The target, a bacterial manganese transport regulator: MEKMSPSHEDYLEAMVELGGTADAAIRSVDVAAKLGVSKASVNKAMSVLKEKGLAEQPYYGDITLTQEGYEYGRAVLDRHQMLFLFLSKALGIPEEQANKEACLMEHAISDESMKKWEAYIKSLDL

The starting binder, an 88-residue minibinder: SEERRRREEEQRLGRELAALLREVARLLLEMLGTYAKDDITDDVDPELRAEFERFGREEDRGYIALAASLRARAAAIEERLRREEAEQ

Modelled complex:
């Protein structure tokens, strides 16, 4: 699976958080609101996501995720949650800041680096 | 002794954490250098183009600030470990 840009990863993550699946549509306006972007920006992102086979628009204004799109967005969300817990609980960073940092780190961290982080987190006495 | 073993393990974990923070900081800056090509379409709608350009600049500043913060946290850990070693 070719790696998507950080902004497209944010779209997939947001869609998963809003409850999107192949059988559960979400509204493009809710994606726009969650990400703080215009409807035009969502439409532009949807063009890319549809081309890559990650999302569909079966009805005007509705979005569904393909299985591949859901799995991709789920993986991004899982990385976010792990990094968030580490930053907030292990480093004691305030939750608002820990969330902002996790949102950025989740895009840059490689699979190899993520494994090292997972091992480190498991070695902590939480 | 048991206390010495625990102290040495905590120091090892601290060095590992500092290395992980520095690695992520490097990855963030590397991504920024390669990602700049993921850019504006041939669509010349000025309103849409301006929105994408502003969003891109704000995102870039966020990555740079985070990389600096992670490096500073790693440096603080390394300094603490140096002080602890000097006190032994």
């Amino acid at each position: 699976m070719e790696k998507m840009s950080p902004s497209h990863e944010d779209y997939l993550e947001a869609m998963v958080e809003l409850g999107g699946t192949a059988d559960a549509a979400i509204r493009s306006v809710d994606v726009a609101a969650k990400l703080g972007v215009s409807k035009a920006s969502v439409n532009k992102a949807m063009s890319v996501l549809k081309e890559k086979g990650l999302a569909e628009q079966p009805y005007y204004g509705d979005i569904t995720l393909t299985q591949e799109g859901y799995e991709y967005g789920r993986a991004v969300l899982d990385r976010h949650q792990m990094l968030f817990l580490f930053l907030s609980k292990a480093l004691g960073i305030p939750e608002e800041q820990a969330n902002k940092e996790a949102c950025l780190m989740e895009h840059a961290i490689s699979d190899e680096s993520m494994k090292k982080w997972e091992a480190y987190i498991k070695s902590l006495d939480l | 002794s048991e206390e010495r073993r625990r102290r040495e393990e905590e120091q090892r974990l601290g060095r590992e954490l500092a290395a992980l923070l520095r690695e992520v900081a490097r990855l963030l800056l590397e991504m920024l250098g390669t990602y700049a090509k993921d850019d504006i379409t041939d669509d010349v709608d000025p309103e849409l183009r301006a929105e994408f350009e502003r969003f891109g600049r704000e995102e870039d500043r966020g990555y740079i600030a985070l990389a600096a913060s992670l490096r500073a946290r790693a440096a603080a850990i390394e300094e603490r470990l140096r002080r602890e070693e000097a006190e032994q």

The site is largely helical. The binder's first helix lies along target F86, M105, A108, K116, W117 and Y120. A connecting loop meets target S5 and P6, and the second helix reaches target A40, S41, E101 and L104. All structures and binding effects here come from computation, not measurement.

## Design 1: G62->A

Binder G62, in the second helix, only grazes target L104. When G62->A is modeled, the complex is about as stable as before. Alanine also just brushes L104, so its methyl group probably buries little surface. Binder D39 gains a hydrogen bond to target S5, but the start remains the running best.

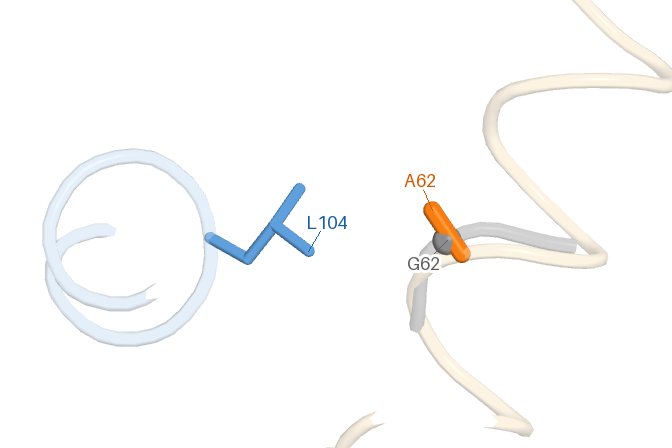
G62->A beside target L104, with the old side chain gray, the new one orange and the target blue. Only one of the repeated predictions is pictured each time, with dashes for its possible hydrogen bonds; the description keeps to bonds found in a majority of the models.

## Design 2: E16->R

Binder E16, in the first helix, rests against target Y120. With E16->R in place, predicted binding is about the same, and the mutation is not kept. Arginine keeps the contact, which suggests that the ring meets the side chain's carbon stem with little regard for charge.

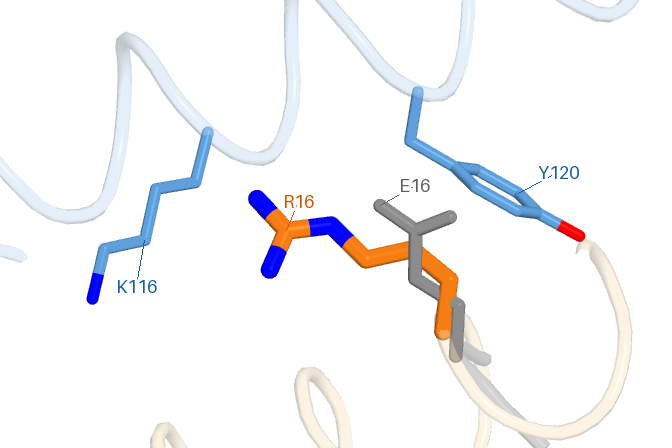
E16->R with target K116 and Y120.

## Design 3: L20->R

Binder L20, a helical turn along, nestles among target K116, W117 and Y120. The prediction for L20->R is far worse binding, and leucine stays. No reliable bound arrangement emerges. A likely cause is the cost of burying a positive charge beside the target's lysine.

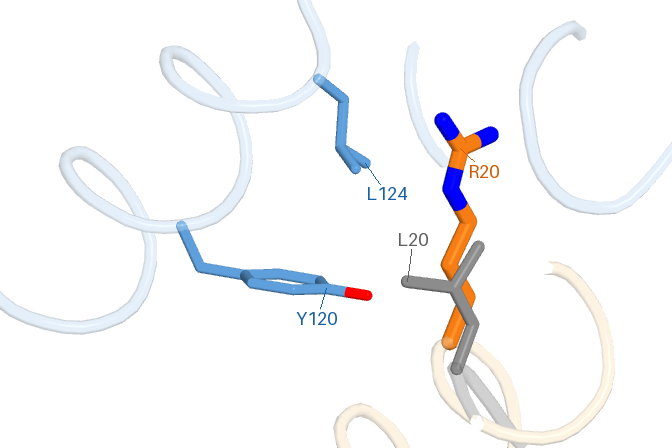
L20->R with target Y120 and L124, the old binder laid onto the new pose.

## Design 4: L21->F

Binder L21, in the first helix, scarcely reaches target W117. Computationally, the binder carrying L21->F compares favorably with the running best. Phenylalanine packs against the tryptophan, its larger, flat ring probably filling space that leucine leaves open. The mutation is carried forward.

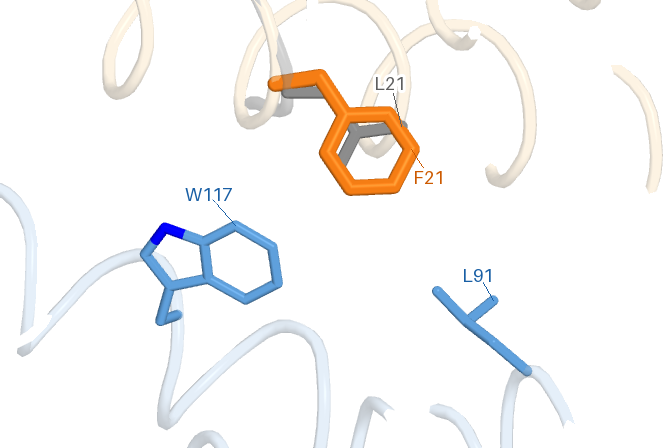
L21->F with target L91 and W117.

## Design 5: L17->H

Binder L17, in the first helix, sits among target F86, W117 and Y120. L17->H greatly weakens predicted affinity and is dropped. Histidine touches target F86, L91 and Y120 and hydrogen-bonds to Y120, but both it and binder F21 lose their packing on W117. Binder L13 loses its backbone hydrogen bond to target Y120, and binder L20 parts from target K116. A polar ring seems to unsettle this hydrophobic cluster by more than its hydrogen bond repays.

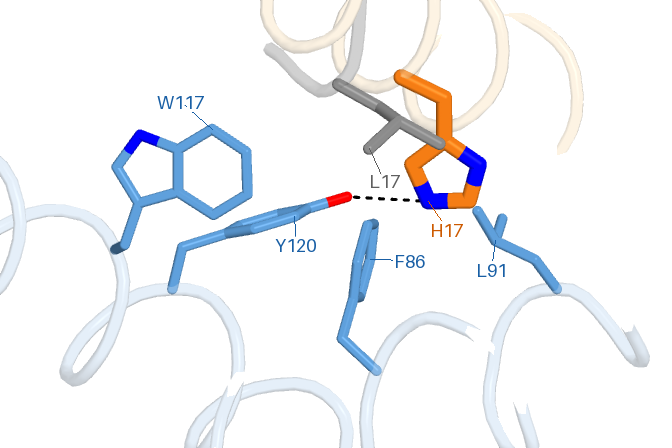
L17->H with target F86, L91, W117 and Y120.

## Design 6: V24->T

Binder V24, in the first helix, contacts target M105, I109 and W117. V24->T yields a far stronger predicted binder. Threonine keeps the packing on M105 and I109 and hydrogen-bonds to W117. It has nearly valine's shape, with a hydroxyl in place of a methyl, so it plausibly satisfies the indole NH without disturbing the fit. The running best now carries L21->F + V24->T.

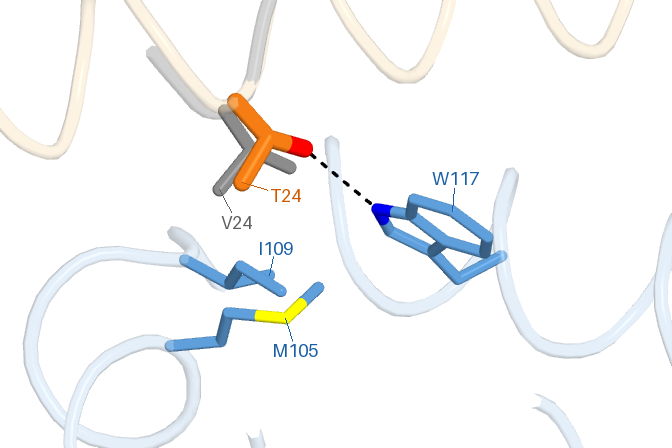
V24->T with target M105, I109 and W117.

## Design 7: Y63->S

Binder Y63, in the second helix, leans on target L104. When Y63->S is modeled, the stability of the complex is essentially unaffected, and the running best stands. Serine hardly reaches L104, which implies that the ring's contact contributes little.

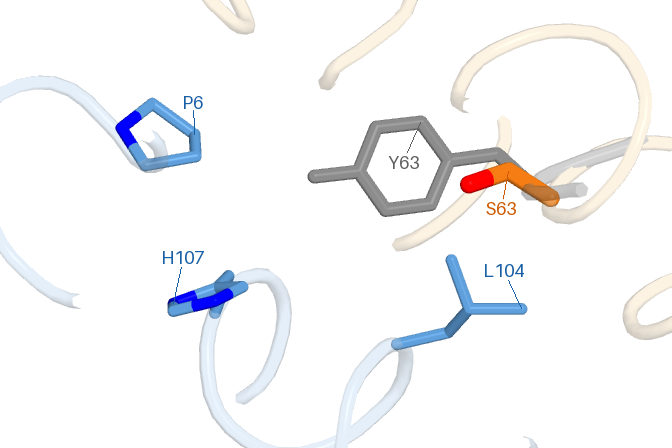
Y63->S with target P6, L104 and H107.

## Design 8: L20->Y

Binder L20 lies against target K116, W117 and Y120. With L20->Y in place, the design is expected to bind about equally well, and leucine is retained. Tyrosine keeps the same partners. Binder L13 loses its backbone hydrogen bond to target Y120, and binder E23 loses its hydrogen bond to target S113 and its salt bridge to K116. The ring's broader packing may offset these losses.

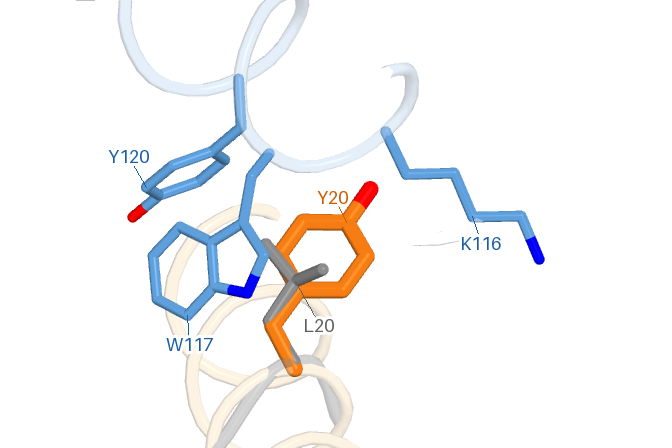
L20->Y with target K116, W117 and Y120.

## Design 9: L20->R

Arginine again replaces the leucine facing target K116, W117 and Y120, now in a binder with F21 and T24. The forecast is far worse binding, and the mutation is discarded. The binder cannot be placed with confidence, so the improved neighbors apparently do not compensate for a charge here.

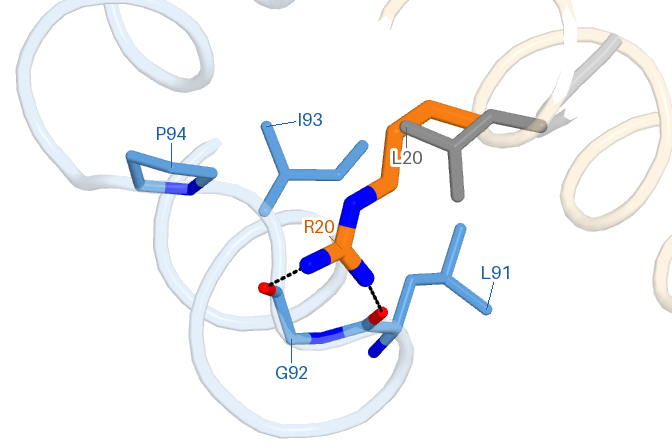
L20->R with target L91, G92, I93 and P94, the old binder laid onto the new pose.

## Design 10: D39->P

Binder D39, in the loop, hydrogen-bonds to target S7 and H8. Computationally, the D39->P variant binds comparably to the running best and is not adopted. Proline gives up those bonds and rests on H8. Binder D38 gains hydrogen bonds to target S5 and S7, and binder I40 meets S7, so the loop seems able to trade one set of contacts for another.

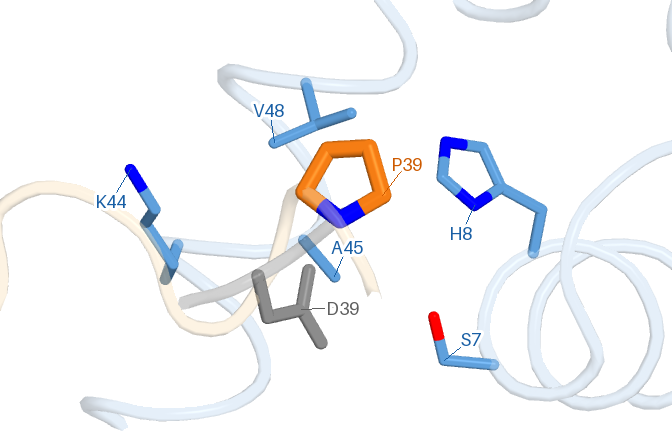
D39->P with target S7, H8, K44, A45 and V48.

## Design 11: A36->H

Binder A36, also in the loop, lightly brushes target S7. A36->H leaves predicted affinity about as it is, and alanine stays. Histidine packs against S7, and binder Y35 reaches target D10. Such contacts with small polar residues probably bury too little hydrophobic surface to matter.

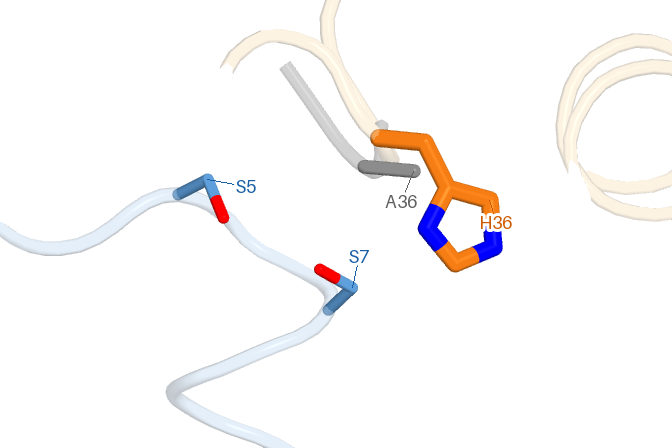
A36->H with target S5 and S7.

## Design 12: L20->K

Lysine takes the place of binder L20 among target K116, W117 and Y120. L20->K makes a far weaker predicted binder and is rejected. The modeled complex is too uncertain to assign contacts. As with arginine, the likely trouble is a cation that must shed water next to another positive charge.

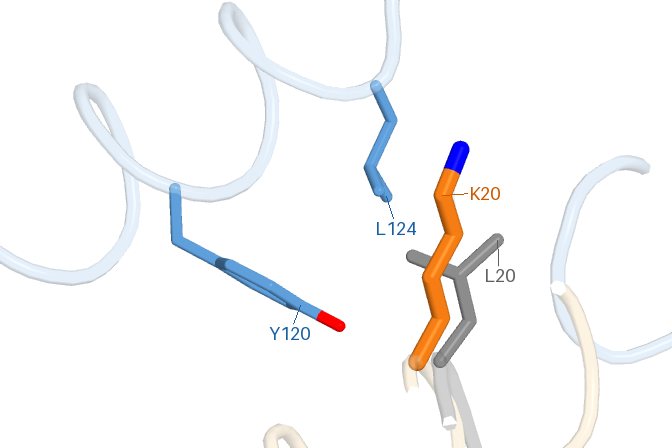
L20->K with target Y120 and L124, the old binder laid onto the new pose.

## Design 13: Y63->R

Binder Y63 lays its ring on target L104. When Y63->R is modeled, the complex is neither clearly stabilized nor destabilized, and tyrosine remains. Arginine only skims target P6 and L104, while binder Y35 gains contact with target D10. Together with serine, this suggests a position indifferent to both size and charge.

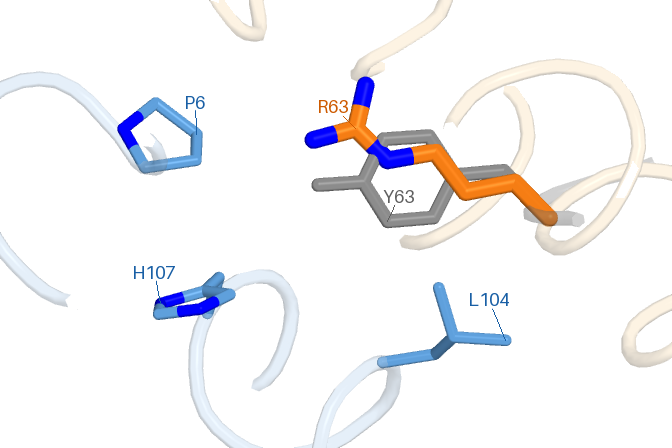
Y63->R with target P6, L104 and H107.

## Design 14: Y35->V

Binder Y35, in the loop, covers target P6 and S7. With Y35->V in place, modeled binding is much the same, and the running best holds. Valine keeps only P6, but binder F55 now meets target S7 and binder D39 hydrogen-bonds to target S5. These shifts may make up for the missing ring.

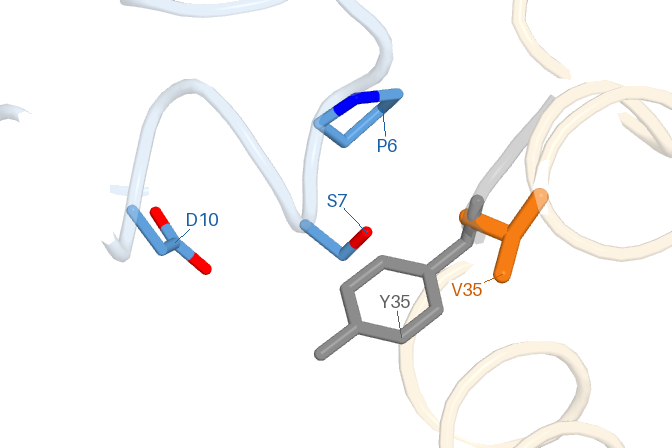
Y35->V with target P6, S7 and D10.

## Design 15: F21->I

In the running best, binder F21 touches both target F86 and W117. The prediction for F21->I is worse binding, so phenylalanine is kept. Isoleucine holds W117 but loses F86. Binder E23 also loses its hydrogen bond to target S113, though binder Y35 gains contact with target S5. Like leucine, isoleucine probably lacks the reach and flat face to fill this space.

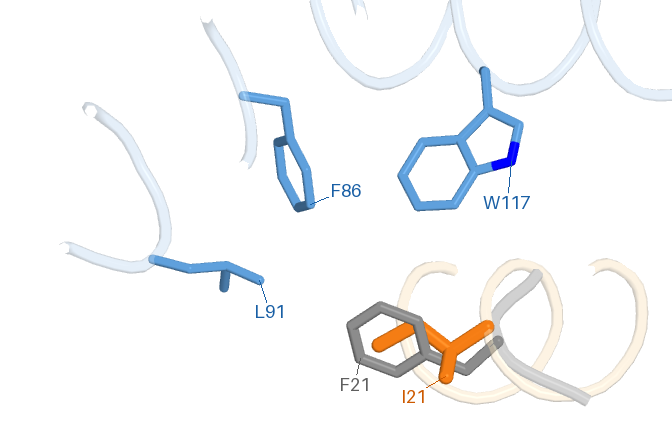
F21->I with target F86, L91 and W117.

## Design 16: F52->N

Binder F52, in the second helix, lies against target S41 and K44. Computationally, the F52->N variant is on a par with the running best, which it does not replace. Asparagine makes no lasting target contact, while binder Y35 and D38 gain hydrogen bonds to target S5. Either the ring adds little on this polar surface, or the loop compensates.

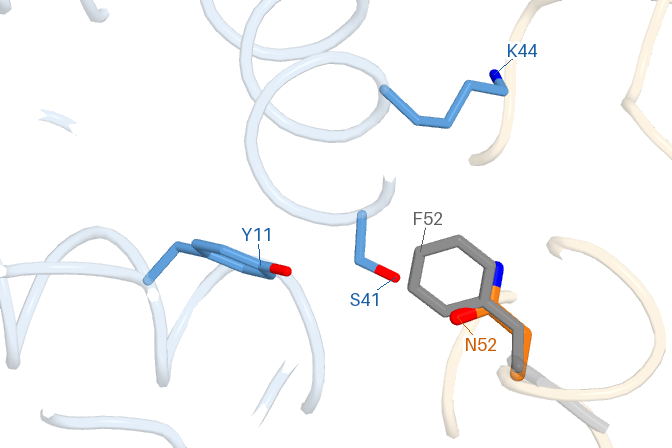
F52->N with target Y11, S41 and K44.

## Design 17: L20->I

Binder L20, packed against target K116, W117 and Y120, is exchanged for its isomer. L20->I leaves a weaker predicted binder and is set aside. Isoleucine keeps those partners, but binder L17 loses target W117, and the hydrogen bonds from binder L13 and E23 to target Y120 and S113 vanish. Binder L70 newly meets target M105. Tyrosine loses the same hydrogen bonds without penalty, so the likelier cause is that branching next to the backbone disturbs the packing around W117.

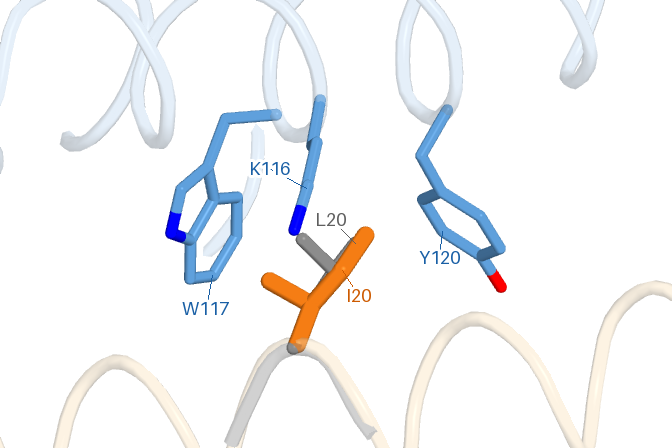
L20->I with target K116, W117 and Y120.

## What the target asks of a binder

The best design overall is design 6, carrying L21->F + V24->T, and it is predicted to bind far better than the start.

Its sequence: SEERRRREEEQRLGRELAALFRETARLLLEMLGTYAKDDITDDVDPELRAEFERFGREEDRGYIALAASLRARAAAIEERLRREEAEQ

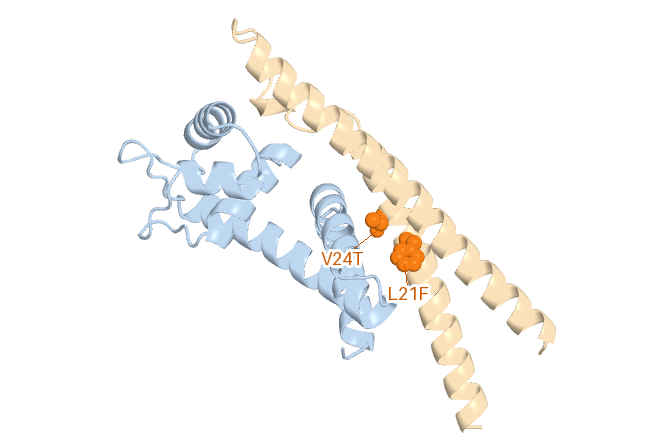
The whole final complex, with the target pale blue, the binder pale orange and the side chains of L21->F + V24->T as orange spheres.

The predictions favor an interface carried by binder positions 17, 20, 21 and 24, on the face of the first helix that meets target F86, W117 and Y120. Position 17 prefers hydrophobic leucine to histidine. Position 20 takes leucine or tyrosine, position 21 does best with phenylalanine, and position 24 favors threonine, which packs like valine while hydrogen-bonding to target W117.

The changes to avoid are, above all, a positive charge at binder position 20 and histidine at 17, followed by isoleucine at 20 or 21. Binder position 16, loop positions 35, 36 and 39, and second-helix positions 52, 62 and 63 tolerate the mutations tried but gain nothing clear from them. Predicted binding depends most on how closely shape and polarity match the target's aromatic cluster.